Target: addiction module antidote protein, HigA family, from Alphaproteobacteria.

Target sequence (possibly a single domain): MREHVLPGLNLSVSQAARDLVVTRQTLHRILAGNAAITTEMALRLEKFCGVSSQFWLDRQHQYELQRTKSDLASVLSRIPSRQLVDTVVRKMGASDAE

Starting minibinder sequence: SRRRRERRKLKRAQRKNRRALFALYILRRQQGPSDNSIENVLYIIADAFQDDQTDATVDAALDALDANGVDLDDALDALDDVLSQ

The two are predicted to dock like this:
Amino acid sequence: MREHVLPGLNLSVSQAARDLVVTRQTLHRILAGNAAITTEMALRLEKFCGVSSQFWLDRQHQYELQRTKSDLASVLSRIPSRQLVDTVVRKMGASDAE
Amino acid sequence: SRRRRERRKLKRAQRKNRRALFALYILRRQQGPSDNSIENVLYIIADAFQDDQTDATVDAALDALDANGVDLDDALDALDDVLSQ
């Protein structure tokens, strides 16, 4: 009974773990949110289902970025933005119509 | 009927894309809800198939798409886009 994660898809945890060449424990840790999708796992998923490893890695990176932005919000608000170089470049570009 | 045709479409997509839907389910469980509306649509489809595939669970998925203002054909196109990467 605990062999099926998605009964409607007819895929068991045991079968998915075999196909991904990982232990059942590794797969359960990912499903529980206790492990990241690593580069190695992204390559396994690409072979397993045909969705590019770049897709999986992009989703993991965006997830970590948003979580870290949330965790660091106070620190980031205290860091002054750097914009002087861009402002100077834009001003020089705008005034070169001589 | 329209609902009967929609059920057939979604069931066919599930059978064709079992591994991709399982992988998307892994992603959703690992990360939780996404800010990306297309990904949340795909998670609705993947979540519908974590239980036995019955008319009731398929209807729940179709109702969730309707509640999010997503046409079934657009949702299936998004799934195909992910698969073509």
């Amino acid at each position: 009974m605990r062999e099926h994660v998605l009964p409607g898809l007819n895929l068991s945890v045991s079968q998915a773990a075999r196909d991904l060449v990982v232990t059942r424990q590794t797969l359960h840790r990912i499903l529980a949110g206790n492990a990241a999708i690593t580069t190695e796992m992204a390559l396994r998923l690409e072979k397993f289902c045909g969705v590019s490893s770049q897709f999986w890695l992009d989703r993991q990176h965006q997830y970590e970025l948003q979580r870290t932005k949330s965790d660091l919000a106070s620190v980031l608000s205290r860091i002054p933005s750097r914009q002087l170089v861009d402002t100077v470049v834009r001003k020089m570009g705008a005034s070169d119509a001589e | 009927s329209r609902r009967r045709r929609e059920r057939r479409k979604l069931k066919r997509a599930q059978r064709k894309n079992r591994r991709a839907l399982f992988a998307l389910y892994i992603l959703r469980r690992q990360q939780g809800p996404s800010d990306n509306s297309i990904e949340n649509v795909l998670y609705i489809i993947a979540d519908a198939f974590q239980d036995d595939q019955t008319d009731a669970t398929v209807d729940a998925a179709l109702d969730a798409l309707d509640a999010n203002g997503v046409d079934l054909d657009d949702a299936l196109d998004a799934l195909d886009d992910v698969l073509s990467q």

All structures and binding effects described here are predicted by computation, and none has been measured.

## Step 1: R29L

Binder Arg29, in helix 1, rests against target Leu31. What does R29L do?

Result: A large predicted loss, and the starting design remains the incumbent. The variant cannot be placed reliably on the target. Arginine's reach or polarity may matter, even beside a hydrophobic partner.

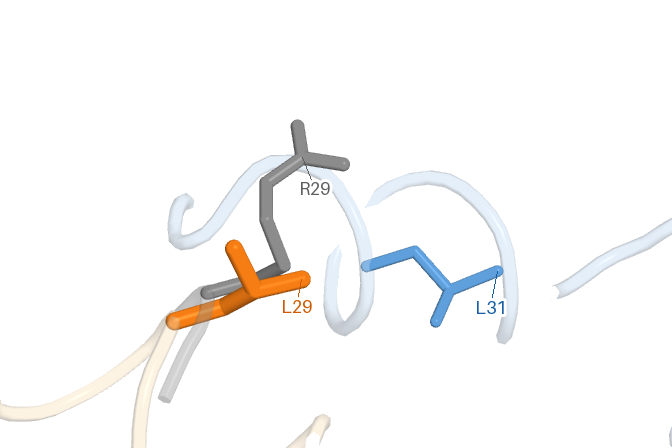
R29L beside target Leu31, with the old side chain gray, the new one orange and the target blue. Dashes in these pictures mark polar contacts in a single prediction; only those that persist from model to model count as bonds in the text.

## Step 2: L21F and L24K

In binder helix 1, Leu21 grazes target Leu9 and Leu24 lies against target Phe55. How does L21F with L24K fare?

Result: The pair is predicted to be strongly deleterious. No dependable binding mode emerges. Placing lysine's charge against an aromatic surface is a plausible cost, though either mutation could be responsible.

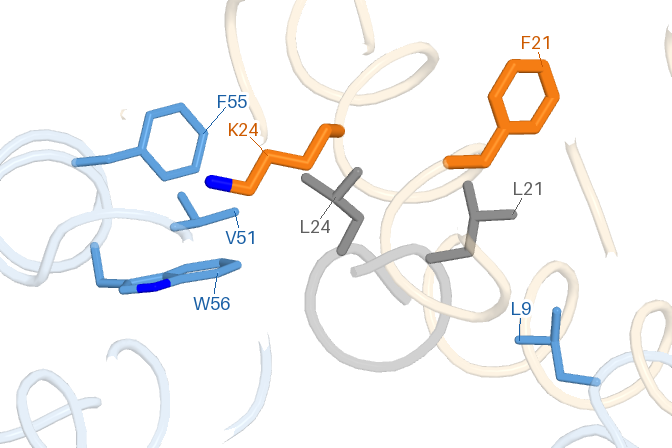
L21F and L24K overlaid on the incumbent's pose, with target Leu9, Val51, Phe55 and Trp56.

## Step 3: L21I and R29Y

What if L21I reshapes the binder leucine near target Leu9, while R29Y replaces the arginine touching target Leu31?

Result: The variant scores far below the incumbent. Its placement is uncertain. Losing Arg29 may be the cause, as in step 1, but L21I could contribute.

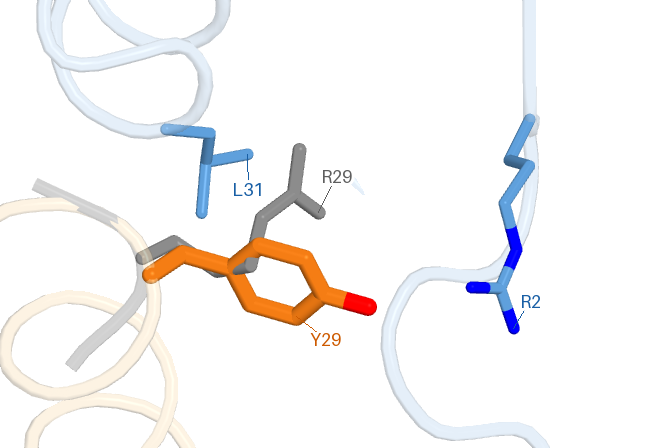
R29Y with target Arg2 and Leu31.

## Step 4: R18M

Binder Arg18, in helix 1, contacts target Leu9. What follows when R18M removes the charge but keeps a long, flexible side chain?

Result: The design is predicted to bind much worse. There is no trustworthy pose to inspect, but the loss suggests that arginine offers more than nonpolar contact.

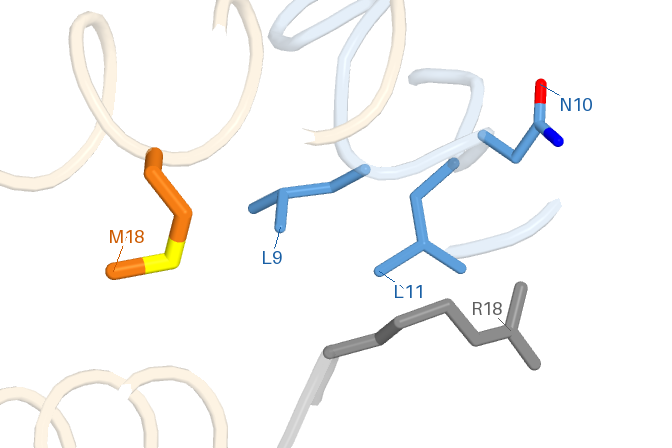
R18M overlaid on the incumbent's pose, with target Leu9, Asn10 and Leu11.

## Step 5: F49Y and Q50E

In binder helix 2, Phe49 touches target Gly8 and Leu9, with a backbone-to-backbone hydrogen bond to Gly8, while Gln50 meets target Leu6. How do F49Y and Q50E compare?

Result: A predicted gain, and both mutations enter the incumbent. Binder Tyr49 has no persistent target contact, Glu50 only brushes target Leu9, and binder Asp51 loses its backbone bond to Gly8. Meanwhile, binder Leu24, Tyr25 and Ile26 pick up target Trp56, Leu9 and Leu27, respectively. The benefit may come indirectly, through helix 1, and cannot be assigned to either mutation.

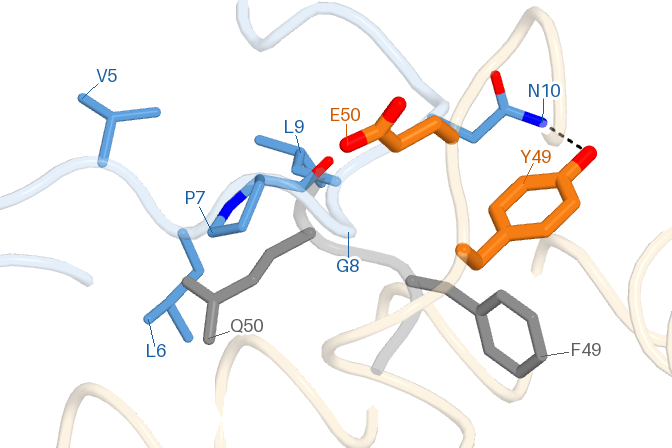
F49Y and Q50E with the target stretch from Val5 to Asn10.

## Step 6: Q31I

Binder Gln31, in helix 1, hydrogen-bonds to the backbone of target Arg59 and leans on target Tyr63. What is the effect of Q31I?

Result: The predicted effect is negative. Isoleucine touches both residues, but the pose shifts and the hydrogen bond disappears. This site may prefer a neutral polar group.

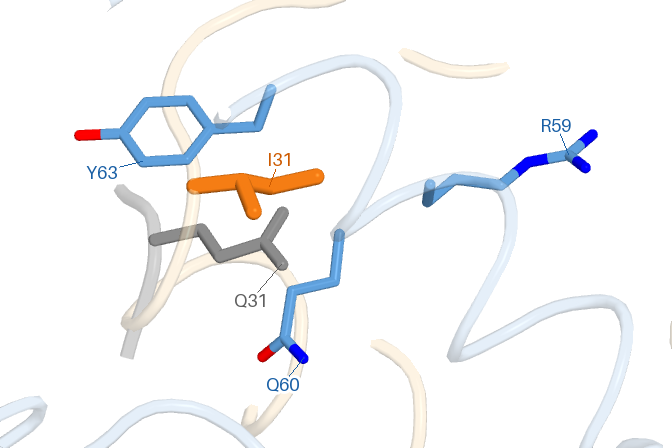
Q31I with target Arg59, Gln60 and Tyr63.

## Step 7: Q30P and Y49L

Binder Gln30 contacts target Ile30 and hydrogen-bonds to target Gln60, while binder Tyr49 has no regular partner. What happens with Q30P and Y49L?

Result: This combination scores far below the incumbent. No reliable complex is modelled. Proline removes the side-chain amide and probably disturbs helix 1, although its effect is not isolated.

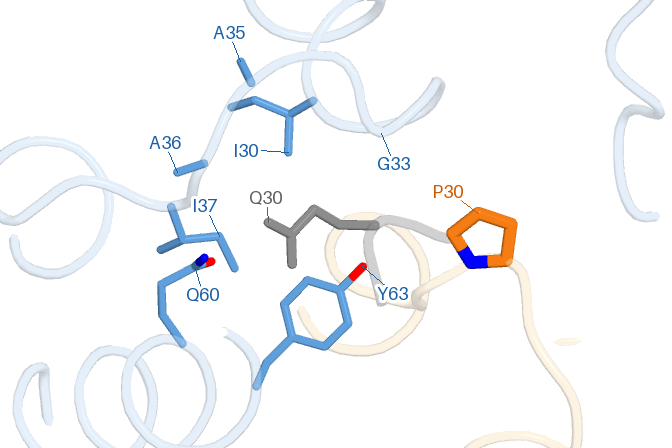
Q30P overlaid on the incumbent's pose, with target residues including Ile30, Ala35 and Gln60.

## Step 8: L24H

Binder Leu24 now sits against target Phe55 and Trp56. How does L24H fare among these rings?

Result: It is predicted to be deleterious. Histidine only skims Trp56 and loses Phe55, suggesting that its polar ring covers this hydrophobic patch less well than leucine.

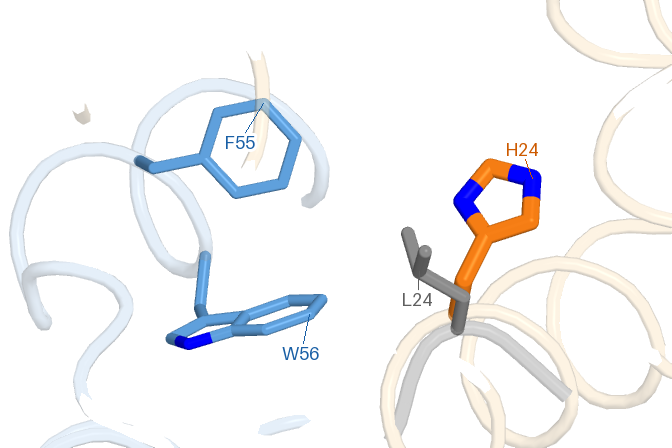
L24H with target Phe55 and Trp56.

## Step 9: I26A

Binder Ile26, in helix 1, nestles against target Leu27 and Leu31. What comes of shortening it with I26A?

Result: The predicted loss is large. The binder has no well-defined placement, probably because a methyl group cannot fill the hydrophobic space that isoleucine occupies.

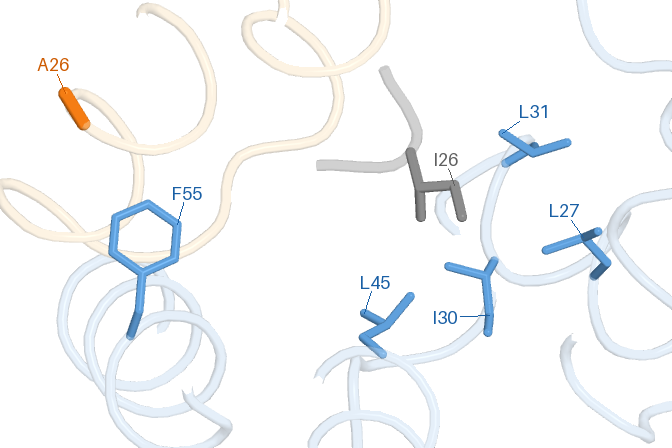
I26A overlaid on the incumbent's pose, with target residues including Leu27, Ile30 and Leu31.

## Step 10: I26R and E50R

I26R lengthens the binder side chain facing target Leu27 and Leu31, and E50R reverses a charge that grazes target Leu9. What do they do together?

Result: The variant is predicted to bind far worse. Its pose is unresolved. Burying a charge among leucines is the likelier problem, but E50R may share the blame.

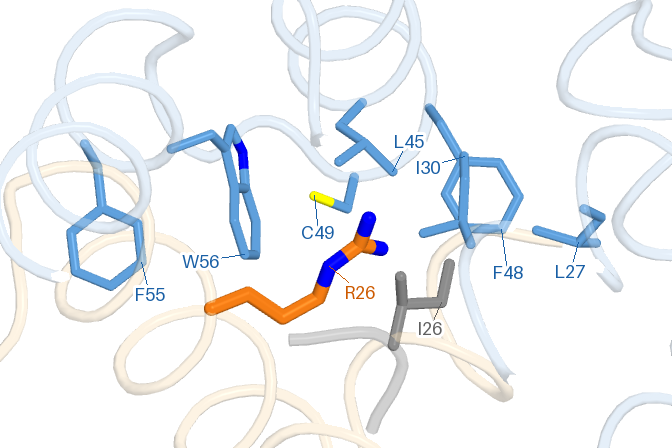
I26R overlaid on the incumbent's pose, with target residues including Leu27, Ile30 and Trp56.

## Step 11: A23F

Binder Ala23, in helix 1, touches target Trp56. What happens when A23F puts a ring there?

Result: The mutation is predicted to be beneficial and joins the incumbent. Phe23 keeps Trp56 and reaches target Leu45 and Phe48, apparently filling a hydrophobic pocket that alanine leaves open. The pose shifts, bringing binder Phe22 onto target Leu6 and Leu31, while binder Leu24 gives up Trp56.

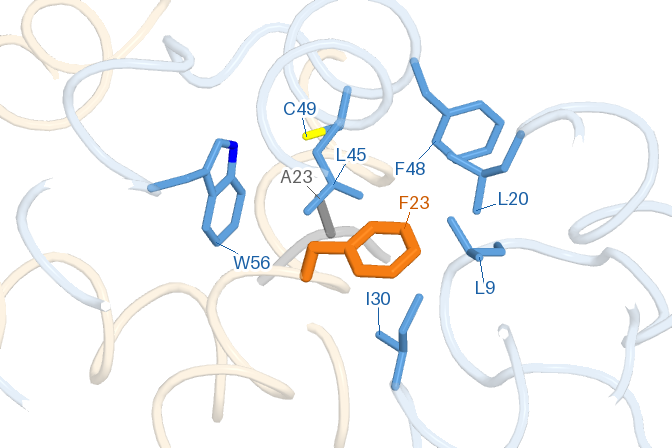
A23F with target residues including Leu45, Phe48 and Trp56.

## Step 12: Q31R

Binder Gln31 still hydrogen-bonds to target Arg59 and contacts target Tyr63. How does Q31R, another hydrogen-bond donor, compare?

Result: The predicted effect is strongly negative. Arg31 keeps Tyr63 and bonds to target Gln60 instead, so the contacts hardly explain such a drop. Repulsion from Arg59 is one possibility.

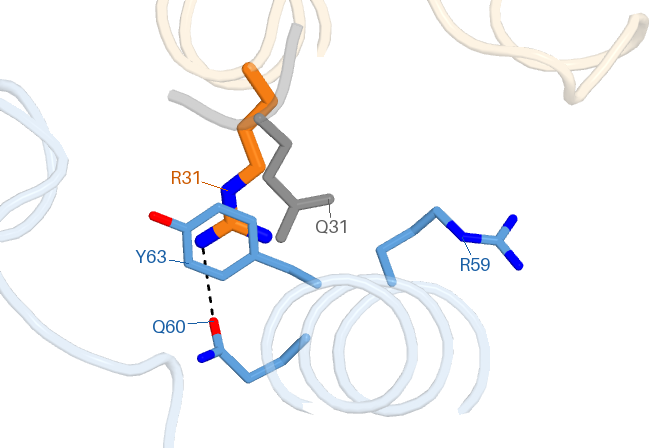
Q31R with target Arg59, Gln60 and Tyr63.

## Step 13: F22W and R29L

In binder helix 1, Phe22 lies against target Leu6, Leu9 and Leu31, while Arg29 now only brushes Leu31. What do F22W and R29L bring?

Result: A large predicted loss. Trp22 retains the same partners, and Leu29 makes no lasting contact. Tryptophan may be too bulky, but step 1 suggests that R29L alone could account for this.

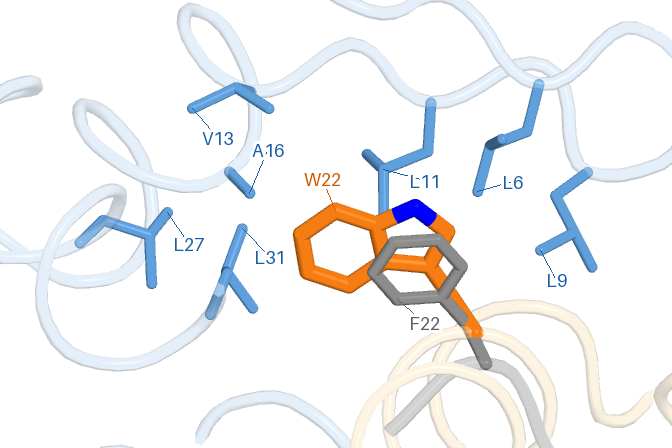
F22W with target residues including Leu6, Leu9 and Leu31.

## Step 14: F22R and I26R

Binder Phe22 and Ile26 share target Leu31, with Phe22 also covering target Leu6 and Leu9. What if F22R and I26R make both positions charged?

Result: The design scores far below the incumbent. No convincing pose appears. As in step 10, the target's leucines probably cannot compensate arginine for the water it sheds on burial.

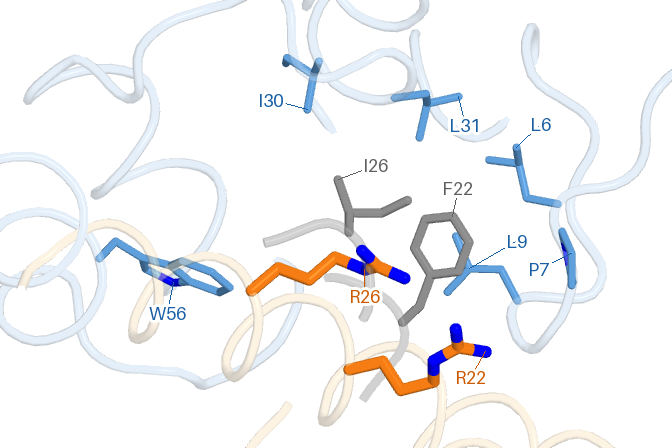
F22R and I26R overlaid on the incumbent's pose, with target residues including Leu6, Leu9 and Leu31.

## Step 15: L24W and I26Y

Binder Leu24 meets target Phe55, and binder Ile26 meets target Leu31. How does enlarging both with L24W and I26Y turn out?

Result: Together they are predicted to be highly deleterious. Trp24 adds target Trp56 and Tyr26 adds target Leu6, but the binder moves, and its Arg19 and Glu39 lose target Leu9 and Phe55, respectively. One or both rings may force a poorer overall fit.

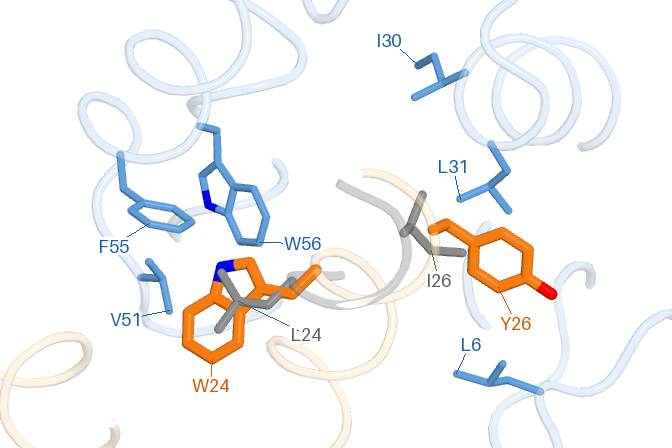
L24W and I26Y with target residues including Leu6, Leu31, Phe55 and Trp56.

## Step 16: R19Q and L83F

Binder Arg19, in helix 1, lies along target Leu9, Phe48 and Cys49 and hydrogen-bonds to the Phe48 backbone. Binder Leu83, in helix 4, touches target Gly50 and Val51. What follows from R19Q with L83F?

Result: The pair is predicted to bind much worse. The complex is too uncertain to interpret. Shorter, neutral glutamine may fail to replace arginine's interactions, or phenylalanine may crowd its site.

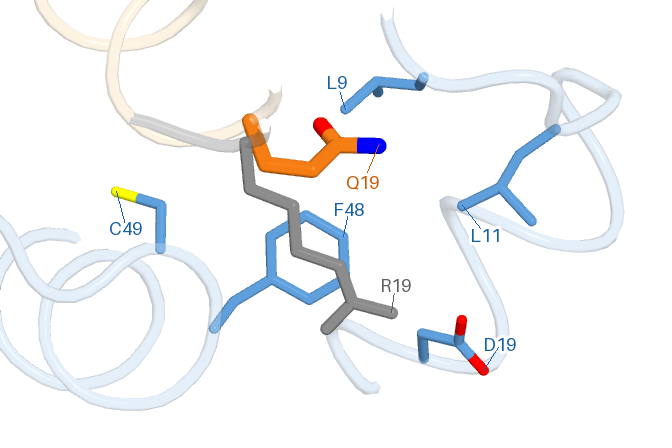
R19Q overlaid on the incumbent's pose, with target residues including Asp19, Phe48 and Cys49.

## Step 17: A20M

Binder Ala20, in helix 1, lightly touches target Cys49 and Val51. What does extending it with A20M do?

Result: The predicted effect is sharply negative. Met20 settles against Val51, but the pose changes: binder Leu83 loses Val51, and binder Val82 loses its backbone hydrogen bond with target Ser52. Methionine may displace helix 4, though these lost contacts need not be the cause.

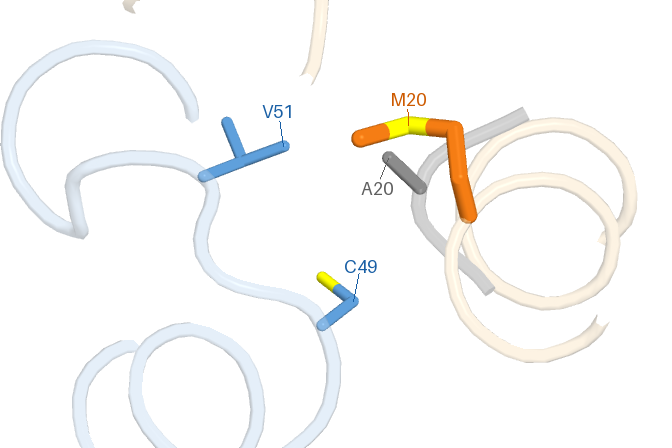
A20M with target Cys49 and Val51.

## Step 18: Y49A and V82L

Binder Tyr49 now touches target Gly8 and hydrogen-bonds to its backbone. Binder Val82, in helix 4, contacts target Val51 and Phe55 and shares a backbone bond with Ser52. How do Y49A and V82L fare?

Result: The variant scores above the incumbent and replaces it. Ala49 has no consistent contact, while Leu82 keeps Val51 and Phe55 without the Ser52 bond. Binder Leu83 loses Val51 here too, and binder Gln31 loses its bond to target Arg59. The contacts do not explain the gain; leucine may fit more snugly, but neither mutation is tested alone.

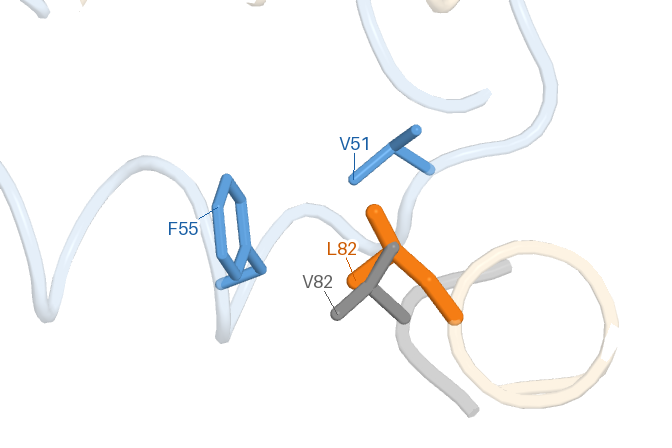
V82L with target Val51 and Phe55.

## What the predictions favor

The best design carries A23F, F49A (by way of tyrosine), Q50E and V82L. It is predicted to bind far better than the start, with a confidently modelled interface.

Final sequence: SRRRRERRKLKRAQRKNRRALFFLYILRRQQGPSDNSIENVLYIIADAAEDDQTDATVDAALDALDANGVDLDDALDALDDLLSQ

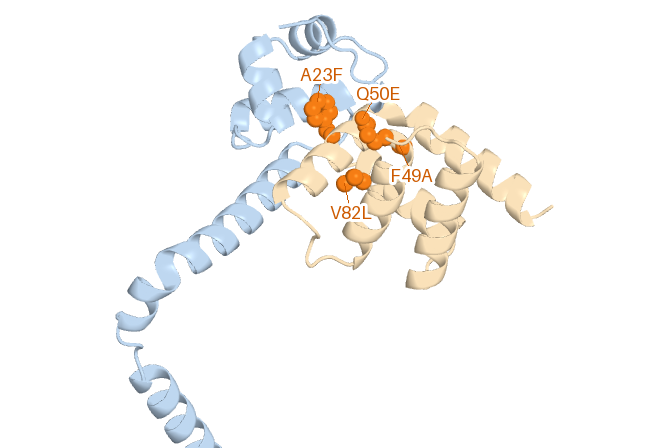
The final complex, with the target pale blue, the binder pale orange and side chains that differ from the start as orange spheres.

The predictions favor a hydrophobic face on binder helix 1. Phe23 fits among target Leu20, Leu45, Phe48 and Trp56, and Phe22 covers target Leu6, Leu9 and Leu31. Medium aliphatic side chains complete the interface: binder Ile26 meets target Leu31, while binder Leu24, Leu27 and, from helix 4, Leu82 gather around target Phe55. Binder position 49 needs no ring.

Around this core, the predictions favor keeping the binder's polar residues. Arg18 lies along target Gly8 to Asn10, Arg29 bonds to the target Leu31 backbone, and Arg19 and Glu39 form salt bridges with target Asp19 and Arg59, respectively. Glutamine suits binder positions 30 and 31, the latter bonding to target Gln60.

They disfavor replacing those arginines, shrinking Ile26, and putting methionine at 20, histidine at 24, or isoleucine or arginine at 31. Paired mutations also caution against positive charge at 22, 24 or 26, bulky rings at 24 and 26 together, and proline at 30. Added bulk appears to help where the target has room for it, as at binder position 23.